# Side-chain replacements in a minibinder against a Pseudomonas short-chain dehydrogenase

The target is a short-chain dehydrogenase from Pseudomonas, possibly a single domain of it.

Target sequence: MGDVIALEGCQVVQPCEPQMDELTHVLLLEVLTSLVQMRDQETDALRHANLASVTSSLGSIISRHEPQEGA

Starting binder sequence: SNMKLLVLLLLLLLRAARKIGDEDVFDLIRDVVRAAKLIATPSELKKIDEVEEIAERTMRELKNGTLSDEKFNAYMDSIASKFGVPNPSSSALQ

Modelled complex:
Amino acid sequence: MGDVIALEGCQVVQPCEPQMDELTHVLLLEVLTSLVQMRDQETDALRHANLASVTSSLGSIISRHEPQEGA
Amino acid sequence: SNMKLLVLLLLLLLRAARKIGDEDVFDLIRDVVRAAKLIATPSELKKIDEVEEIAERTMRELKNGTLSDEKFNAYMDSIASKFGVPNPSSSALQ
């Protein structure tokens, strides 16, 4: 029941990286959602570019360090 | 507000940095401060400069191994109070 369906070529990588705690993970996901909206509303090119970089980097960090629960 | 969102993000990243300690996390923390400075009002800029100093001290003490739980929470409370945002590390103590 833990199979990754439909993404045969995308293996779930077991993280060797340190994991963040669950509260931080949940809150960062909520903040990321809000940041994407903030980025999309920004009309100044410099502020937009900065927010785009922040959201991209945040997404990467969340993905690499998320807690492993479902095992 | 947008500023409170960025300050909350900063607090969460500093909390995450305690376990992760990755240069990518430290770099993101600095990018968040930069983003906050770009949207800050003049009165907020003074507060953000103070926040930047506390964040850099926190990161330095994390890397040096000199950051106790008590000092960390005090630094986060100081940042949080400047903008009226909740301290997520303080909530973890309950």

All structures and effects described here are computational predictions of the binding interface, not measurements.

## I39M

Binder I39, in helix 2, rests against the target's R47. Replacing it with methionine is predicted to be neutral, and the starting sequence remains the working design. The longer side chain keeps R47 and also reaches the target's M38 and L51, but binder L6 loses its contact with M38. The change may redistribute packing more than it adds any.

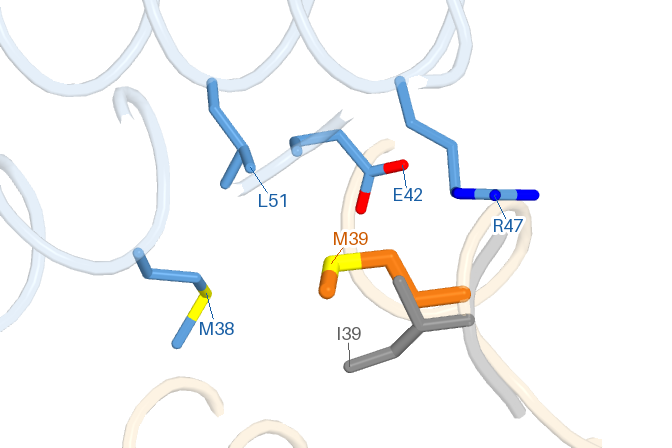
Binder I39M beside target M38, E42, R47 and L51, with the old side chain in gray, the new one in orange and target residues in blue. These views use one predicted model apiece and draw its polar contacts as dashes; the description keeps to bonds found in a majority of the models.

## K19Q

Binder K19, in helix 1, only grazes the target's P18 and Q19. With glutamine here, the modelled interaction is essentially unchanged, so the replacement is not kept. The glutamine lies against target M20 and D21 and hydrogen-bonds to both the backbone and side chain of D21. These contacts look favorable and do not explain the lack of a gain.

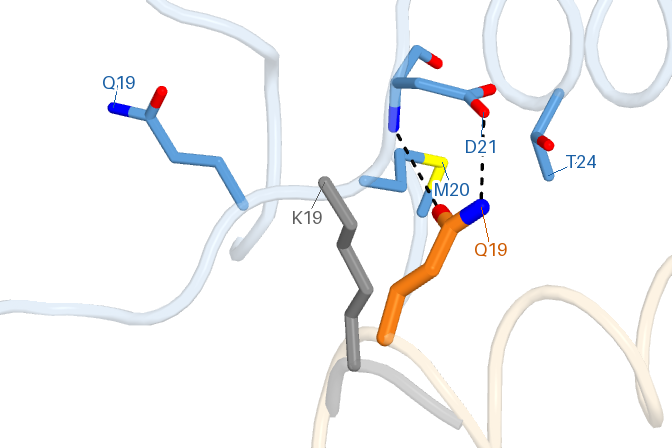
Binder K19Q with target Q19, M20, D21 and T24.

## I20V and A35T

Binder I20, in helix 1, contacts the target's M20 and H65, while binder A35, in helix 2, is at the limit of contact with target L51. The double replacement is predicted to be beneficial, and this mutant becomes the working design.

V20 retains both partners and adds target P18, and T35 fills in against target N50 and L51. Elsewhere, binder D22 gains a hydrogen bond to target H65 and binder V32 meets target V54, although binder L28 loses target I61. A smaller side chain at one site and a larger one at the other may let the helices seat better, but the two contributions cannot be separated.

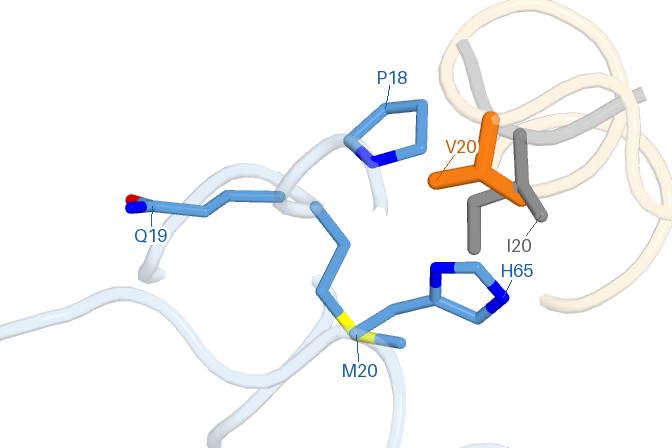
Binder I20V with target P18, Q19, M20 and H65.

## K19Q with V20 and T35 in place

In the new working design, binder K19 makes only marginal contact with target P18, Q19 and M20. This time, glutamine makes the modelled interaction stronger, and it is carried forward.

As before, it sits against target M20 and D21 and hydrogen-bonds to the backbone and side chain of D21. Its amide probably suits this loop better than a loosely placed lysine does. Since the same local contacts brought no gain earlier, the benefit appears to depend on V20, T35 or both.

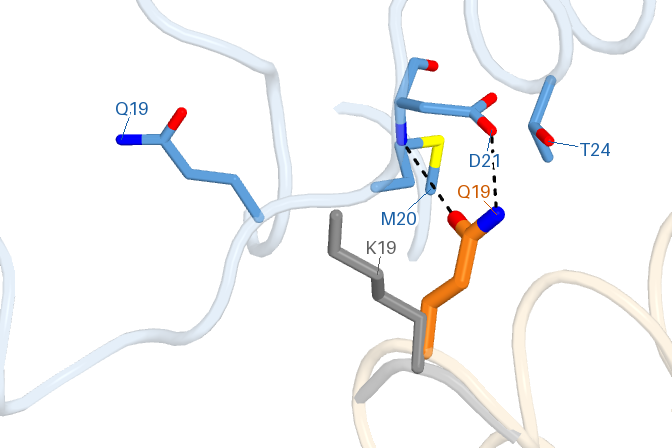
Binder K19Q with target Q19, M20, D21 and T24.

## I39M and S91L

Binder I39 now touches target R47 and L51, and binder S91, in a loop, has no stable partner. The pair has no appreciable predicted effect and is set aside. M39 again adds target M38, while L91 merely brushes target L23 and L27, probably too lightly to matter. Binder L9 also loses its contact with target L35.

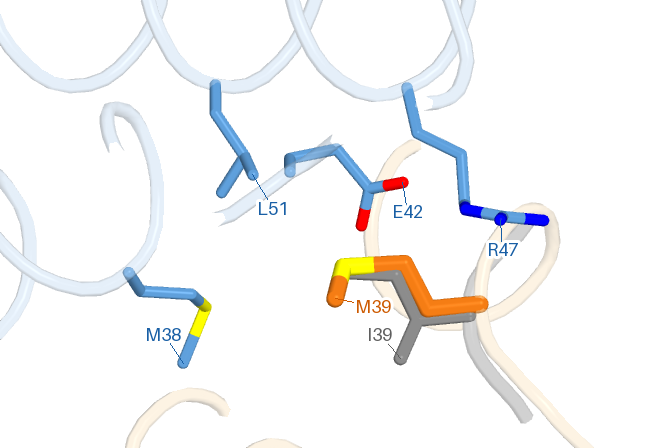
Binder I39M with target M38, E42, R47 and L51.

## Q19K and V20I

These replacements restore two starting residues while leaving binder T35. Binder Q19 hydrogen-bonds to target D21, and binder V20 nestles among target P18, Q19, M20 and H65. The modelled interaction gets weaker, so the working design stands.

K19 forms no hydrogen bonds to D21, I20 lacks the contact with target Q19, and binder D22 comes close to the like-charged target E17. Loss of the glutamine is a plausible cause, given its earlier benefit, though the isoleucine may contribute.

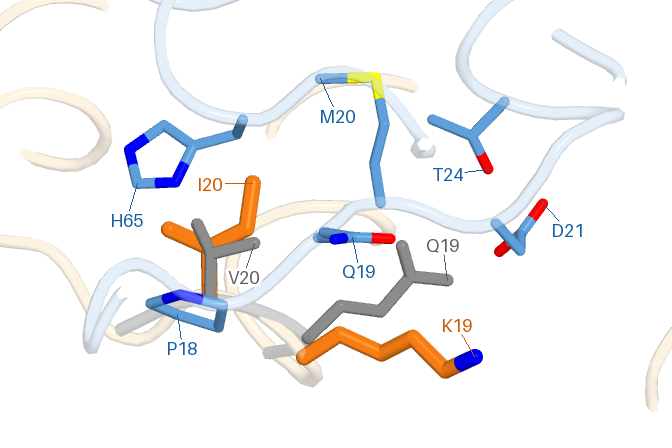
Binder V20I and Q19K with target P18, Q19, M20, D21, T24 and H65.

## D31N

Binder D31, in helix 2, lies just within reach of target V54. Removing its charge with asparagine is predicted to be neutral and is not adopted. N31 makes fuller contact with V54, but a polar amide probably gains little from a hydrophobic neighbor.

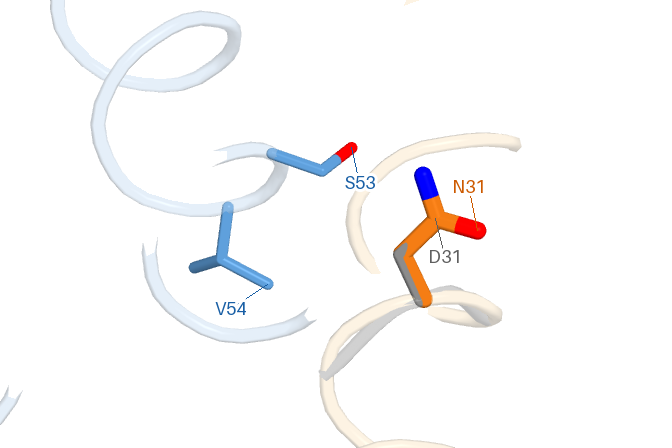
Binder D31N with target S53 and V54.

## N2W and V25D

Binder N2, at the start of helix 1, touches target M38, and binder V25, in helix 2, rests on target I61. This mutant is predicted to be strongly deleterious and is discarded.

W2 contacts target Q37 and M38, and D25 forms a salt bridge with target R64 while remaining against I61. Binder I39 loses target L51. Placing a carboxylate on a hydrophobic surface may cost more than the salt bridge returns, but the bulky tryptophan could also be responsible.

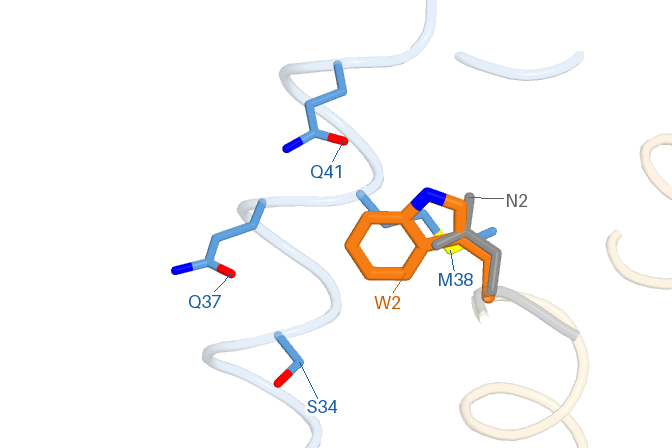
Binder N2W with target S34, Q37, M38 and Q41.

## L67I and S91L

Neither of the binder's loop residues L67 and S91 has a persistent target contact. Replacing both leaves the modelled interaction about where it was, and neither is retained. I67 stays off the interface and L91 only skims target L23, so little new surface is likely to be buried.

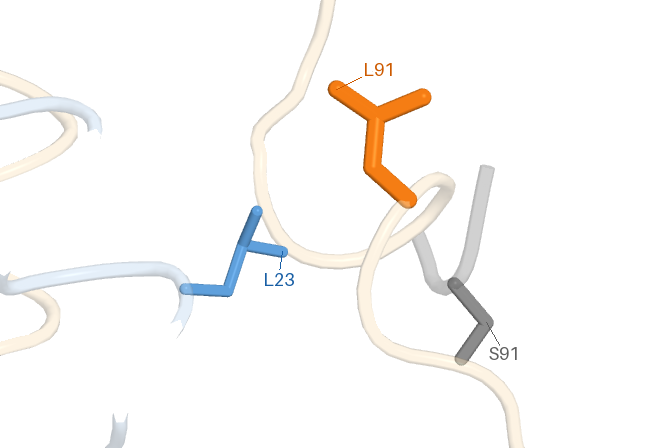
Binder S91L with target L23.

## I39M and S89N

Binder I39 contacts target R47 and L51, whereas binder loop residue S89 has no regular partner. The predicted effect is neutral, and the working design is unchanged. N89 finds no partner either. M39 reaches target M38 as binder L9 loses target L35, possibly an even exchange.

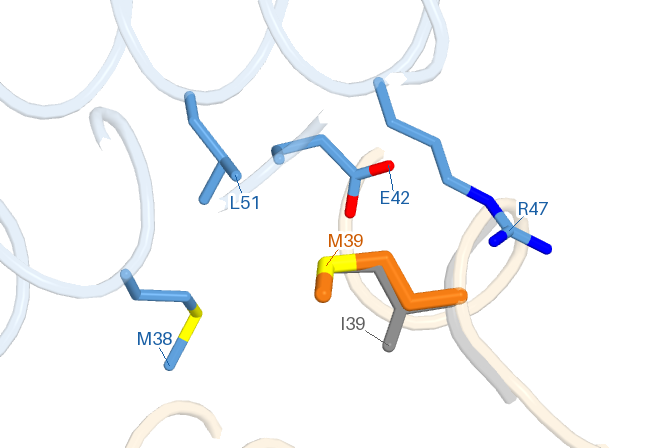
Binder I39M with target M38, E42, R47 and L51.

## Q19N and D24Y

Binder Q19 hydrogen-bonds to target D21, and binder D24, in helix 2, forms a salt bridge with target R64. A weaker modelled interaction follows from replacing them, and the mutant is dropped.

N19, one methylene shorter, makes only glancing contact with the target loop and loses the hydrogen bonds. Y24 lies against target I61 but gives up the salt bridge. Binder D22 also loses its bridge to R64, and binder V20 loses target M20. Either replacement could explain the decline, since each removes polar pairing.

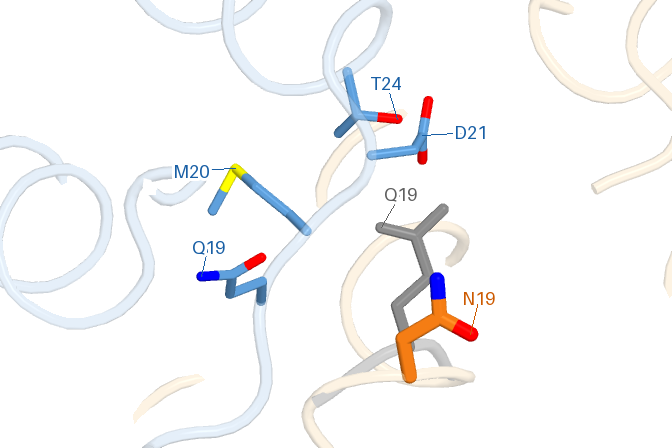
Binder Q19N with target Q19, M20, D21 and T24.

## L9W and V20H

Binder L9, in helix 1, sits among target V31, L35 and L58, and binder V20 meets target P18, Q19, M20 and H65. The modelled interaction becomes far weaker, and both replacements are rejected. The mutant cannot be placed reliably on the target, so no new contacts can be assigned. Tryptophan may overfill the leucine's hydrophobic site, or histidine may be too large and polar for the valine's.

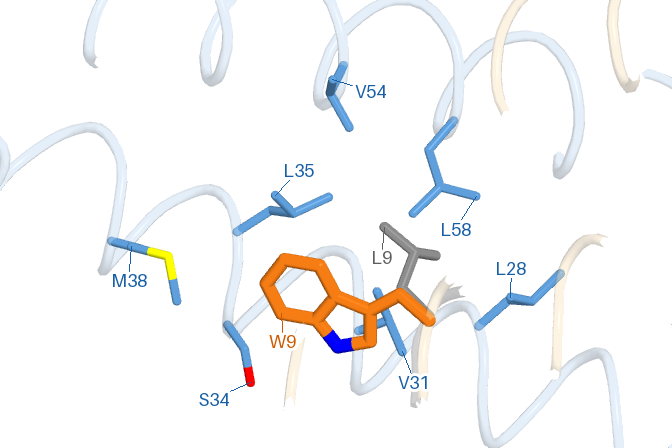
Binder L9W with target L28, V31, S34, L35, M38, V54 and L58.

## L8F and E70K

Binder L8, in helix 1, touches target V31, while binder E70, in helix 4, has no lasting target contact. Together the replacements are predicted to be neutral and are not kept. F8 still meets only V31, suggesting room for a ring but no reward for it. K70 remains out of contact.

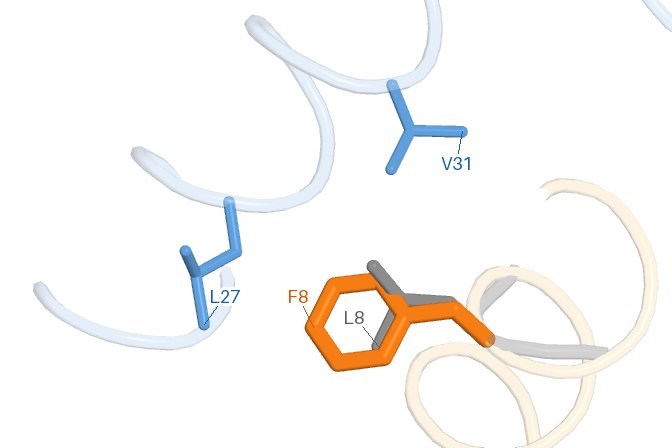
Binder L8F with target L27 and V31.

## I39M and K82L

Binder I39 lies against target R47 and L51, and binder K82, in helix 4, does not engage the target. The modelled interaction holds steady, leaving the working design in place. M39 adds target M38 once more. L82 gains no partner, so its hydrophobicity probably goes unused.

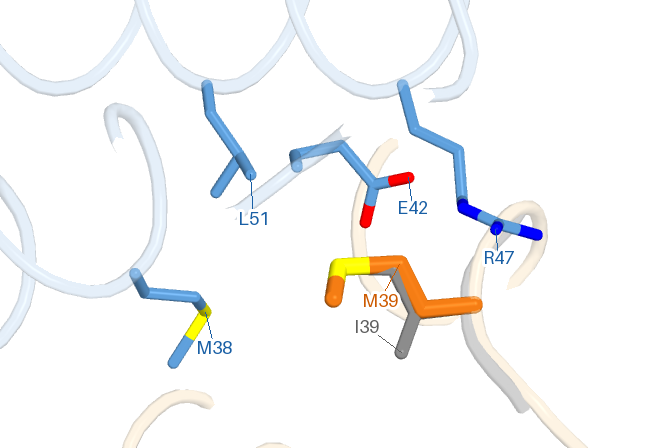
Binder I39M with target M38, E42, R47 and L51.

## E50K

Binder E50, in helix 3, makes no consistent contact with the target. Reversing its charge is predicted to be neutral and is not carried forward. K50 is likewise off the interface, which probably explains the indifference.

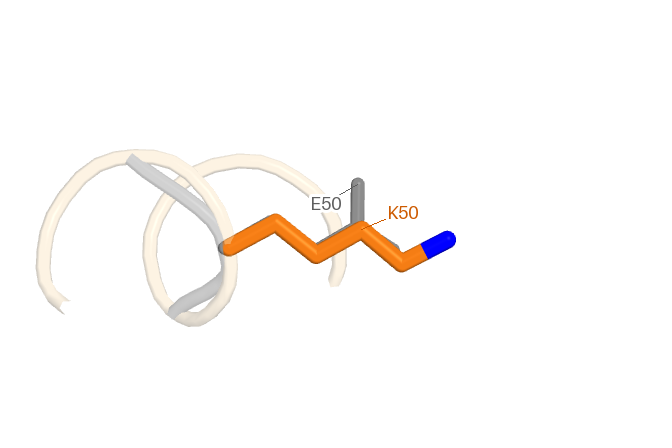
Binder E50K, with no target residue near enough to be drawn.

## I39M with Q19, V20 and T35 in place

Binder I39, which contacts target R47 and L51, is here replaced alone. The modelled interaction is neither stronger nor weaker, and isoleucine stays. Methionine extends to target M38 with no contact lost elsewhere, so lost packing cannot be the general reason for its neutrality. The two hydrophobic side chains seem to serve equally well.

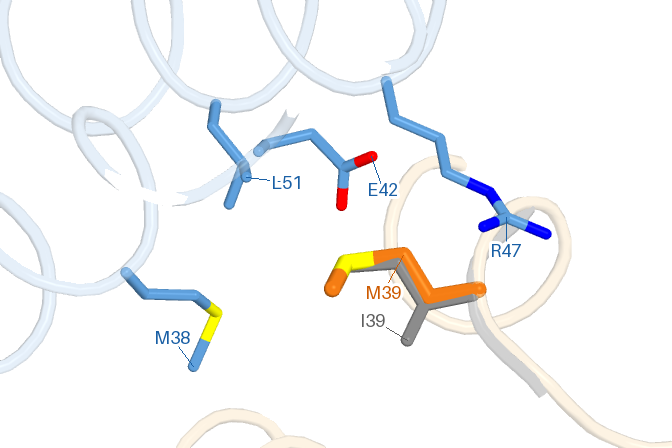
Binder I39M with target M38, E42, R47 and L51.

## The resulting design

The best design overall carries K19Q, I20V and A35T. Its interface is confidently modelled, and its predicted interaction is stronger than that of the starting binder.

Final binder sequence: SNMKLLVLLLLLLLRAARQVGDEDVFDLIRDVVRTAKLIATPSELKKIDEVEEIAERTMRELKNGTLSDEKFNAYMDSIASKFGVPNPSSSALQ

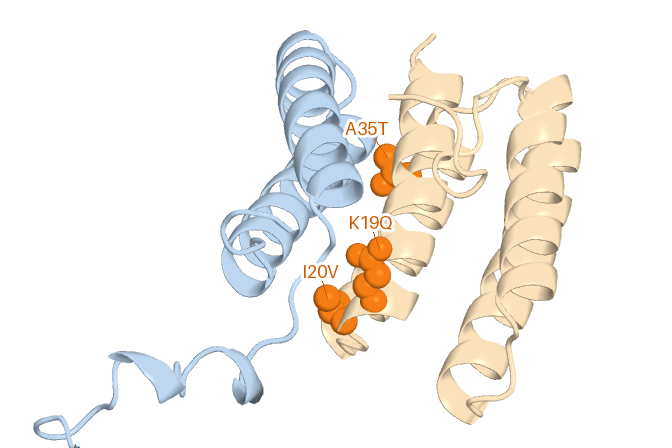
The final complex, with the target in pale blue, the binder in pale orange and side chains that differ from the start as orange spheres.

## What the predictions favor against this target

The predictions favor aliphatic side chains along binder helices 1 and 2, bordered by polar pairs. In helix 1, binder L5, L6, L8, L9 and L12 cover target L27, L28, V31, L35, M38 and L58. In helix 2, binder V25, L28, V32, L38 and I39 cover target L46, R47, L51, V54, L58 and I61. Most of these positions were never varied, so their role is inferred from contacts. Phenylalanine is tolerated at binder position 8, and methionine at 39.

Around the target's P18 to D21 loop, the favored binder residues are a compact valine at 20 and a glutamine at 19 long enough to hydrogen-bond to target D21. The glutamine's predicted benefit appears only once V20 and T35, the latter against target N50 and L51, are present. Binder R15 also pairs with target D21, and the acidic binder residues D22 and D24 pair with target R64.

The predictions disfavor mutants that give up this polar pairing. The largest predicted losses come with bulky, polar or charged side chains in the paired replacements L9W with V20H and N2W with V25D, though no single member can be blamed. Replacements outside the interface, and added contacts that are only peripheral, bring no predicted gain.